# Reading a minibinder's interface with an importin domain

Our starting design is a helical minibinder of 92 residues, which lays its first and third helices against the target, an importin N-terminal domain-containing protein from fabids.

Target sequence: MAAEKLRDLSQPIDVALLDATVAAFYGTGSKEERTAADQILRDLQNNPDMWLQVMHILQNTKNLNTKFFALQVLERVIKYRWNALPME

Starting design: SSSSEIESVLEFLRRLLAVFGISSEEVRREIREAVREWQRERKKDKAKAKAAIRRLILRILKIFLKALRGNPGGNVEKLEERLEKFKARLRD

Structure prediction before any mutation:
Amino acid sequence: MAAEKLRDLSQPIDVALLDATVAAFYGTGSKEERTAADQILRDLQNNPDMWLQVMHILQNTKNLNTKFFALQVLERVIKYRWNALPME
Amino acid sequence: SSSSEIESVLEFLRRLLAVFGISSEEVRREIREAVREWQRERKKDKAKAKAAIRRLILRILKIFLKALRGNPGGNVEKLEERLEKFKARLRD
């Protein structure tokens, strides 16, 4: 599974690959397959640059679970990394 | 500048609503009113205004996340029904 490419955020994320990874996490495959998908998704959530991808993901997926994941990423960033922004 | 930040917030919210198929003029009006209240509060106290923006965004995200939960079949009509409650919660 080439899902390791998802961790490279220097390019727009491959949404079809993300959808496949999300589907694997929620699927009925082996525990090993679901655990591997889970780890990739958690690594994405922990990456501080992931929030820059959220709108791209939302605009290019038809999968509601993927939309849910993208909104969770954004929520976490706003909750825990809300730094002092310019309030000019 | 502050007008650039307001435009960025409005653009982000507009794109988010478009992604979920929300084009109701009433919802757009509610968002514009909330932004205007934020502008007034910012003039009084910058720290309060910054906190108010964060709370507003988190309230919107909670509504969207709740609307997406428990609907794995992708039923857009039920999602829209949950988002229509958005205007009532925004006024709180």

From helix 1, binder F12, R15, V19 and F20 cover a mostly hydrophobic patch that includes target M55, L58, L71 and L74. Helix 3 runs from target W82 and M87 at one end, past I78, to L64 and F68 at the other.

Every structure and outcome here comes from computational prediction, and none has been measured. We compare each new design with the working design, meaning the best one so far.

## 1. A49→Q + I53→M + L61→H

This design ranks worse and cannot be placed reliably on the target. In the starting design, binder A49 makes no steady contact, I53 rests on target W82, and L61 lies against target L74 and E75. A polar histidine may suit that last spot poorly, though the swaps are not tested separately.

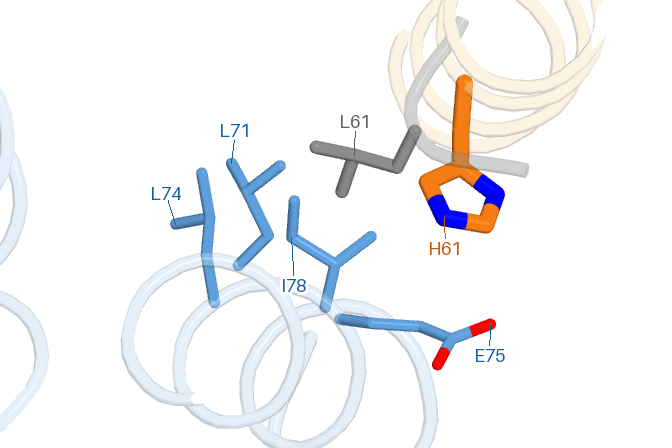
Binder L61→H near target L71, L74, E75 and I78, with the variant laid onto the earlier pose; in close-ups the old side chain is gray, the new one orange and the target's residues blue. In every panel, a dashed line is a polar contact in that particular model; the description keeps to bonds found in a majority of the models.

## 2. S2→Q + L65→G

The result is a poorer predicted binder, with an uncertain pose. Binder S2 sits in a loop with no steady target contact, while L65 packs against target F68, L71 and E75. Glycine removes that side chain and tends to loosen helices, making it the likelier cause.

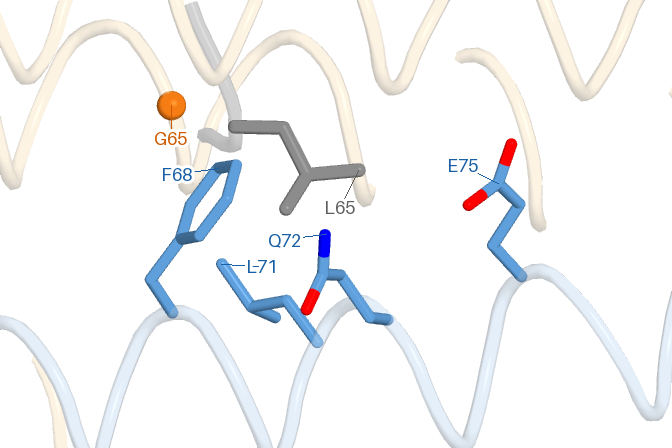
Binder L65→G with target F68, L71, Q72 and E75.

## 3. R54→V + L58→W

These swaps are predicted to impair binding, and no dependable pose emerges. Binder R54 normally lies on target W82 and hydrogen-bonds to the backbone of I78 and K79, which a valine side chain cannot do. Binder L58 touches the same I78 and K79, where tryptophan may be too bulky.

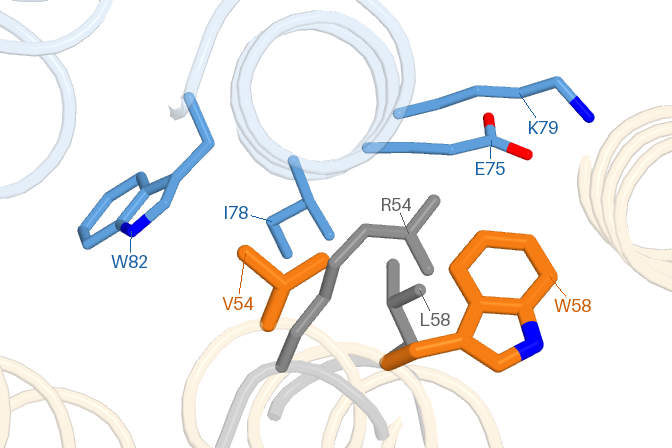
Binder R54→V + L58→W beside target E75, I78, K79 and W82.

## 4. I53→V + L65→V

This pair ranks worse, leaving the binder's placement in doubt. Both swaps stay hydrophobic but shorten a helix 3 side chain. Valine may fall short of target W82 from binder position 53, or of target F68 and L71 from position 65.

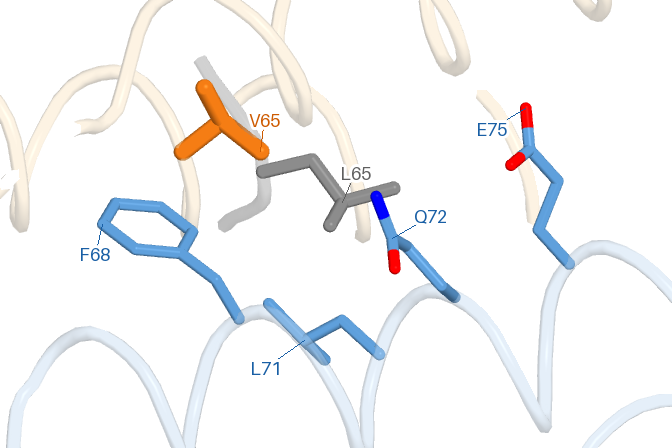
Binder L65→V facing target F68, L71, Q72 and E75.

## 5. R54→D + R69→Q

We get a poorer predicted binder, again without a trustworthy pose. Binder R69 only grazes target F68, so suspicion falls on R54. Like valine, aspartate lacks arginine's reach toward target W82 and cannot donate its hydrogen bonds to the target backbone.

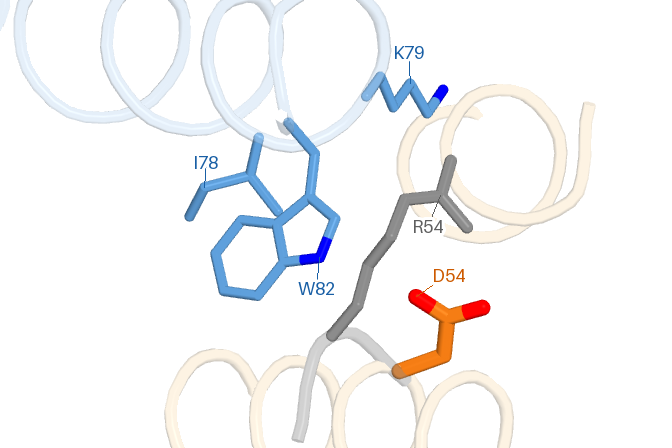
Binder R54→D near target I78, K79 and W82, with the variant laid onto the earlier pose.

## 6. L68→H + R69→K

The design ranks worse, and its docking is unresolved. Lysine keeps the charge at binder position 69, which has little contact to lose. The larger change is at binder L68, which nestles against target L64 and F68, nonpolar neighbours that probably prefer leucine to histidine.

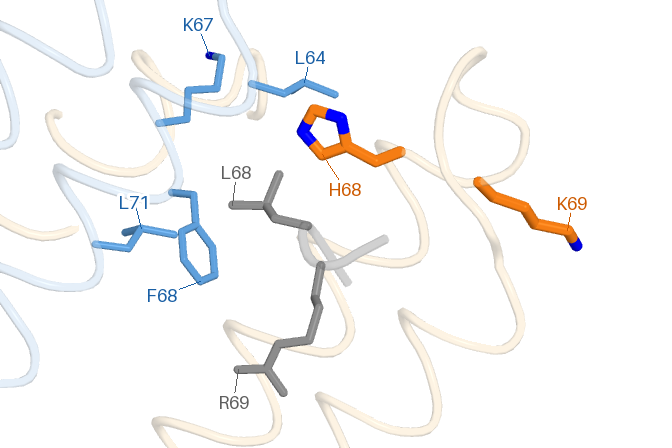
Binder L68→H + R69→K near target L64, K67, F68 and L71, with the variant laid onto the earlier pose.

## 7. F64→Y + L68→R

Predicted binding suffers, and there is no reliable pose to inspect. Binder F64, which leans on target L71, acquires a hydroxyl, while binder position 68 brings a charge to the patch around target L64 and F68. Both swaps add polarity to hydrophobic contacts, a plausible reason for the drop.

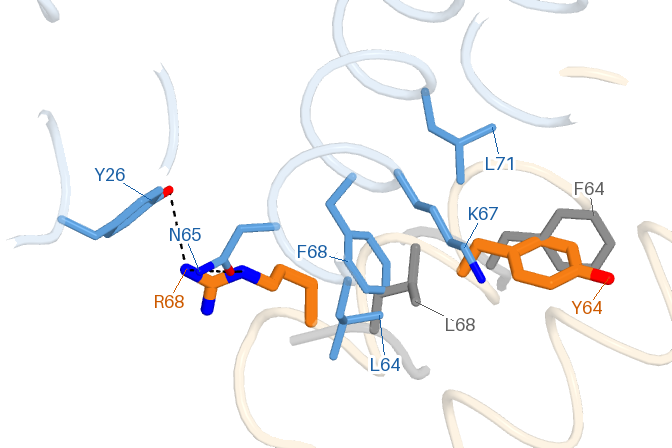
Binder F64→Y + L68→R with target Y26, L64, N65, K67, F68 and L71.

## 8. S2→N + I57→W

This one ranks worse and finds no convincing position on the target. Binder S2 has no steady contact to give up, but I57 fits against target I78 and W82. A tryptophan there may crowd them. With nothing carried forward so far, the starting design remains the working design.

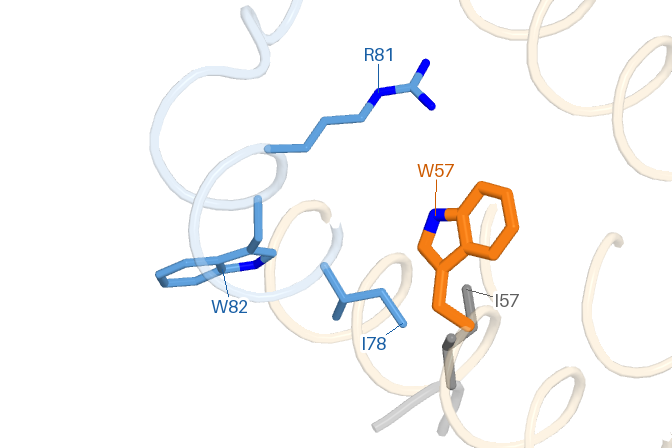
Binder I57→W next to target I78, R81 and W82.

## 9. F20→M + K50→R

The pair is predicted to improve binding and gives us a new working design. Binder F20 touched target K67 and L71; M20 keeps L71 and reaches target L58 instead. Next door, binder V19 adds contacts with target M55 and Q59, so the flexible methionine may let helix 1 settle more closely.

Binder R50 only brushes target W82, N83 and M87, where lysine packed against W82 and M87, and binder L65 loses target E75. The contacts point toward methionine as the helpful swap, without isolating it.

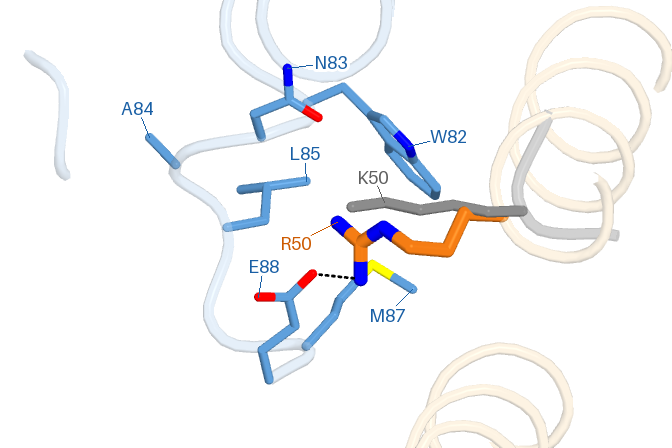
Binder K50→R beside target W82, N83, A84, L85, M87 and E88.

## 10. R15→I + R82→K

Here the design ranks worse and is set aside. On helix 1, isoleucine packs against target M55 just as arginine did. On helix 4, binder R82 lightly touched target Y26 and N65, and lysine makes no steady contact. Such small differences do little to explain the result.

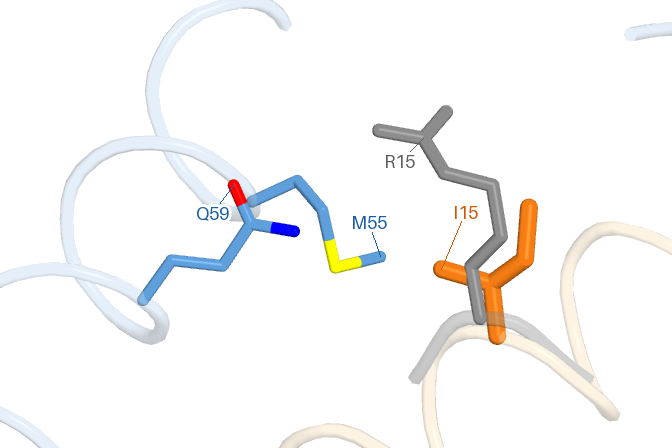
Binder R15→I with target M55 and Q59.

## 11. F64→L + P72→A + L79→F

This is a far better predicted binder, and all three swaps enter the working design. Binder position 64 just grazes target L71 before and after, while A72 gains a light touch on target L64. On helix 4, binder L79 lay against target F68, whereas F79 meets target F25. Binder V76 now packs on target F68, and binder R82 on target F25.

An aromatic partner for F25 may help, and replacing proline restores a backbone NH that could steady the end of helix 3. We cannot divide the credit among them.

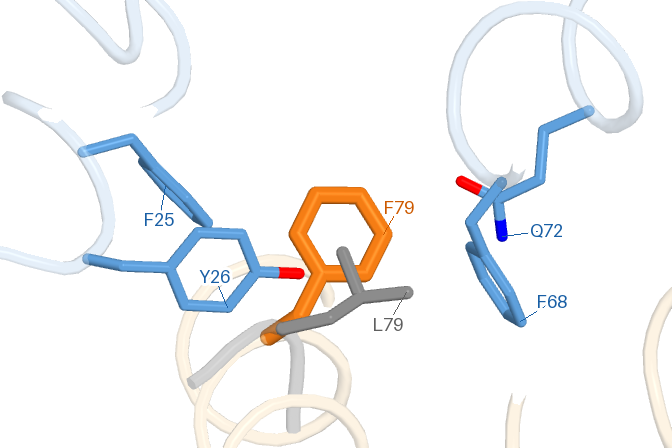
Binder L79→F with target F25, Y26, F68 and Q72, the old binder laid onto the new pose.

## 12. E5→F + L58→F + F86→M

The combination ranks far worse and is dropped. Binder position 5 still meets target M87, and position 58 still meets target I78 and K79, though a ring may fit less comfortably there. On helix 4, binder F86 packed against target F25 and D38, but methionine only skims F25, and binder R82 loses F25 too. That thinner packing may contribute, even though binder L64 sits more firmly on target L71.

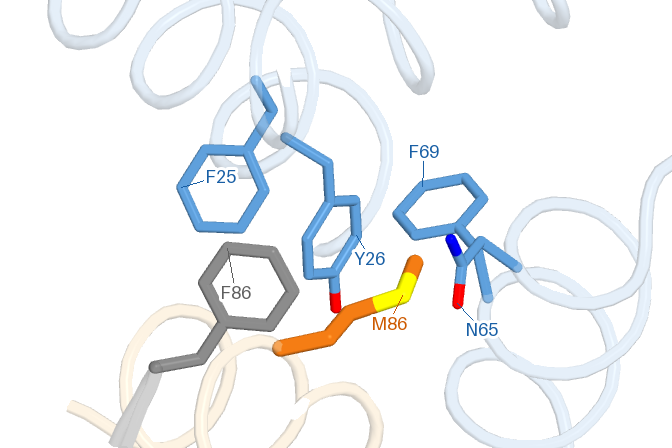
Binder F86→M with target F25, Y26, N65 and F69, the old binder laid onto the new pose.

## 13. N75→L + L83→Q

Predicted binding is essentially unchanged, so the working design stands. Binder position 75 loses a faint contact with target N65. Binder Q83 packs against target F25 and D38 and hydrogen-bonds to D38, where leucine only brushed F25. The new bond brings no net benefit, perhaps because both partners must give up bonds to water.

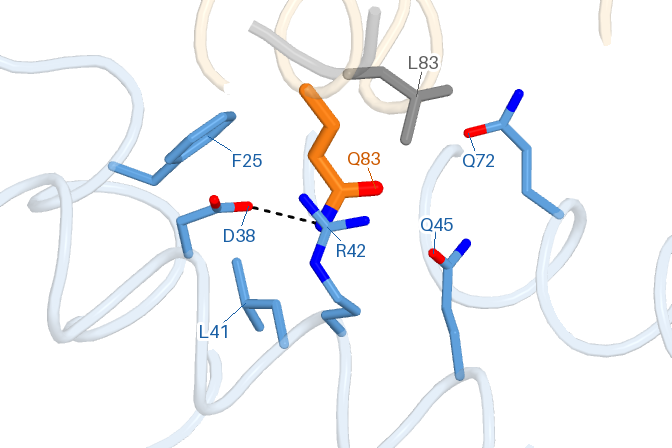
Binder L83→Q among target F25, D38, L41, R42, Q45 and Q72.

## 14. L58→P + R89→K

These swaps are predicted to impair binding severely, and the pose becomes unreliable, so neither is kept. Binder R89 has no steady target contact. Proline at binder position 58, however, replaces the leucine on target I78 and K79 and probably disrupts helix 3 in the middle of its binding face.

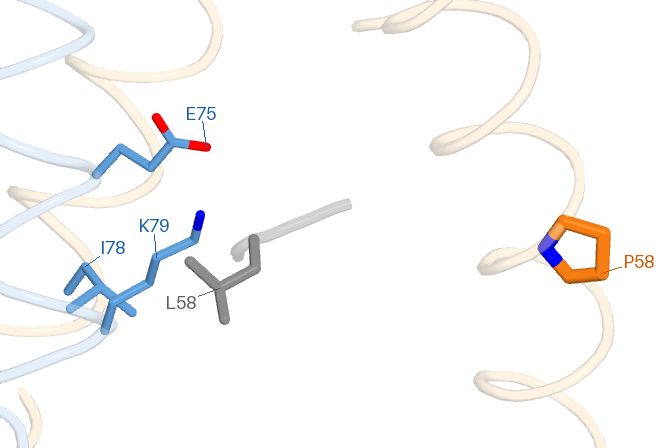
Binder L58→P near target E75, I78 and K79, with the variant laid onto the earlier pose.

## 15. V27→I + I53→L

This design ranks better and becomes the working design. Binder position 27, on helix 2, has no steady target contact either way, and L53 packs on target W82 as isoleucine did. Elsewhere, binder S8 gains a hydrogen bond to the backbone of target M87. The swapped residues' contacts do not explain the gain, which may reflect subtler packing within the binder.

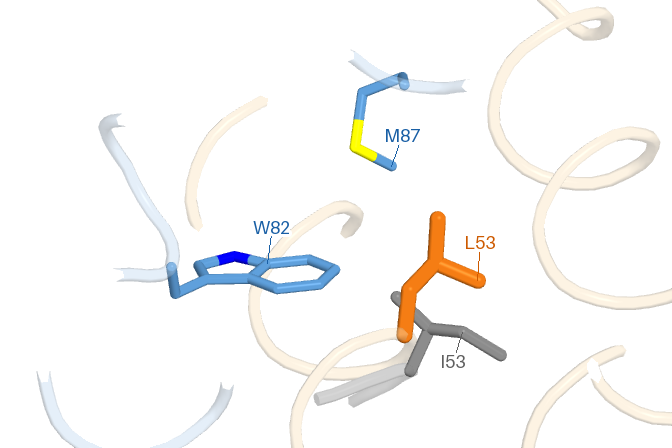
Binder I53→L with target W82 and M87.

## 16. S8→L + R15→Y + F86→D

We have a much poorer predicted binder, which we discard, despite its new contacts. Binder Y15 packs on target M55 and hydrogen-bonds to target Q59, where arginine now only brushes M55. Binder F86 has no steady contact in this working design, while D86 forms salt bridges with target R42 and R76. Binder L8 keeps target E88 but loses the bond to the M87 backbone.

The contacts alone do not account for so large a fall. One possibility is that aspartate disturbs the binder's own packing where a phenylalanine used to sit.

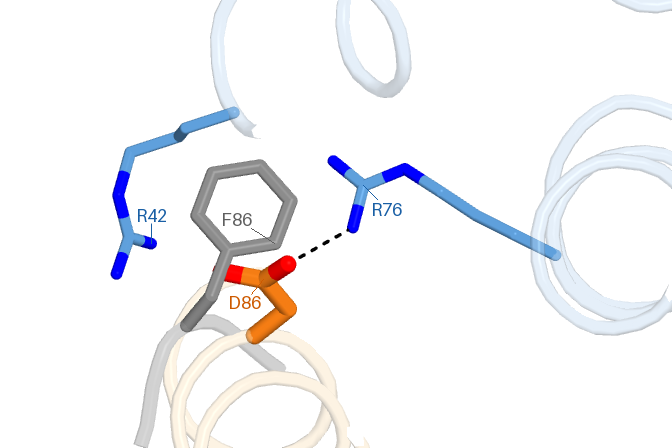
Binder F86→D with target R42 and R76, the old binder laid onto the new pose.

## 17. V76→R + L83→Y

The ranking hardly moves, and we keep the working design, in which neither helix 4 position has a steady contact. Binder R76 makes none either, but Y83 reaches target F68 and Q72, and binder R89 forms a salt bridge with target D38. As with glutamine, extra contact from position 83 comes with no predicted gain.

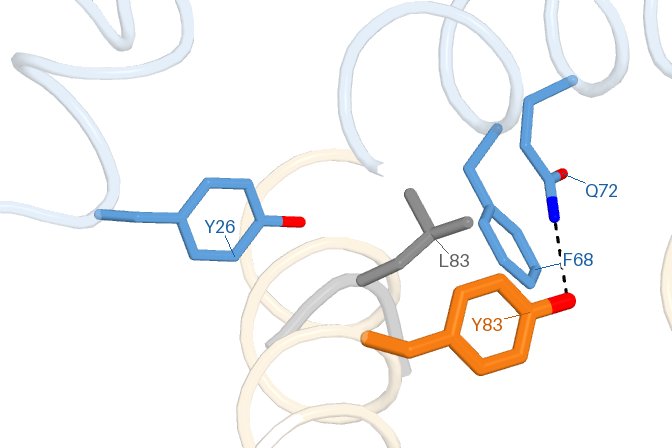
Binder L83→Y with target Y26, F68 and Q72, the old binder laid onto the new pose.

## 18. S8→A + I57→L

This design ranks about level and is not carried forward. Binder L57 keeps isoleucine's contacts with target I78 and W82, and binder L61 adds target L71. Binder A8 loses the backbone hydrogen bond and the contact with target E88, only grazing M87. That bond therefore looks dispensable, unless the other swap makes up for it.

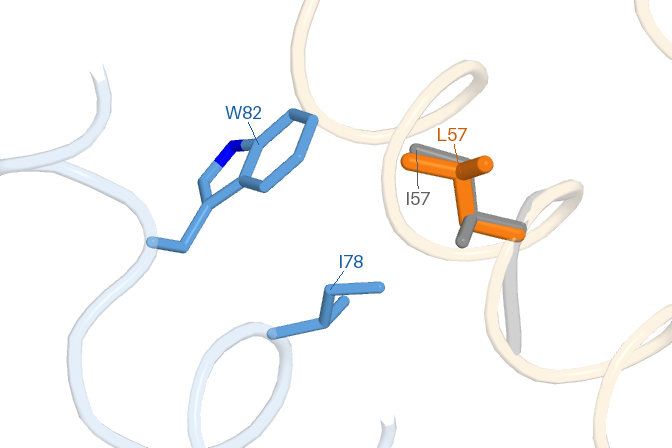
Binder I57→L against target I78 and W82.

## 19. L16→W + L61→V

The pair ranks far worse and is left behind. Binder L16 touched target M55, and tryptophan spreads across target V54, M55, L58 and L74. The shorter V61 still meets target L74 and E75. Binder V19 gains a backbone hydrogen bond to target K67, but binder E5 and S8 lose their hold on target M87, and binder F12 loses target M55. The large ring may be levering helix 1 out of place, although valine could share the blame.

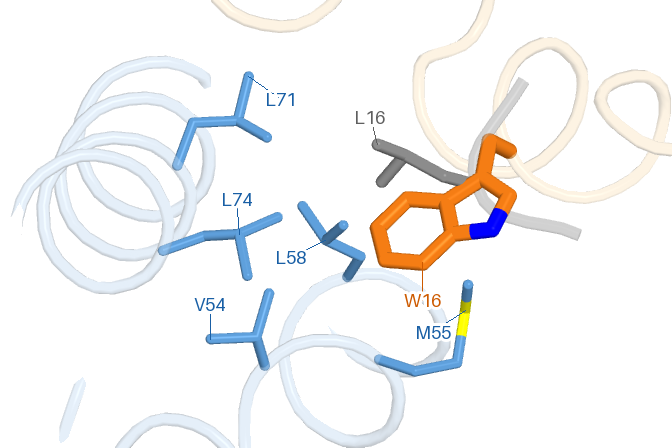
Binder L16→W among target V54, M55, L58, L71 and L74.

## What this target wants from a binder

The best design overall is design 15, which carries F20→M + V27→I + K50→R + I53→L + F64→L + P72→A + L79→F. It ranks far better than the start, and its interface is predicted with confidence.

Final design: SSSSEIESVLEFLRRLLAVMGISSEEIRREIREAVREWQRERKKDKAKARAALRRLILRILKILLKALRGNAGGNVEKFEERLEKFKARLRD

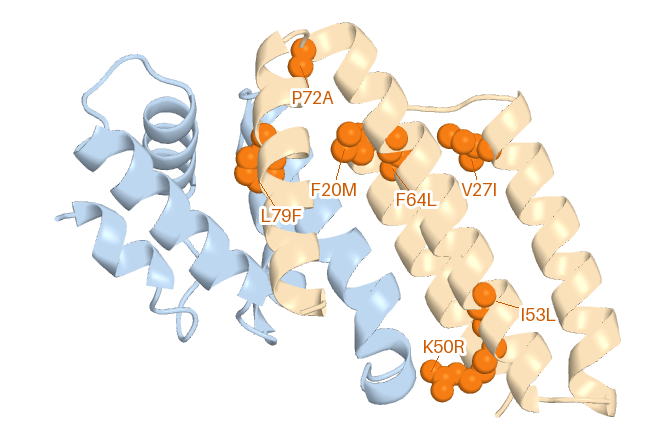
The whole final complex, with the target pale blue, the binder pale orange and the side chains that differ from the start as orange spheres.

The predictions favor a hydrophobic face shared by helices 1 and 3. On helix 1, binder F12, L16, V19 and M20 cover target M55, L58, L71 and L74, while E5 and S8 meet the target loop around M87. On helix 3, they favor medium-sized aliphatic side chains: leucine at 53 against target W82, isoleucine or leucine at 57 against target I78 and W82, and leucines at 58, 61, 65 and 68 along the surface from target K79 to F68. They also favor keeping binder R54, which both packs on target W82 and hydrogen-bonds to the target backbone.

The largest predicted gain comes with binder L64, A72 and F79 together, although none is among the final design's steady contacts. Added contacts from binder position 83 bring no evident advantage.

The predictions argue against large aromatics at binder positions 16, 57 and 58, shorter side chains at 61 and 65, polar ones at 61 and 68, and proline within the binding face of helix 3. Because the swaps come in groups, each warning is an inference. Overall, the predictions favor a well-fitted hydrophobic face over simply adding contacts.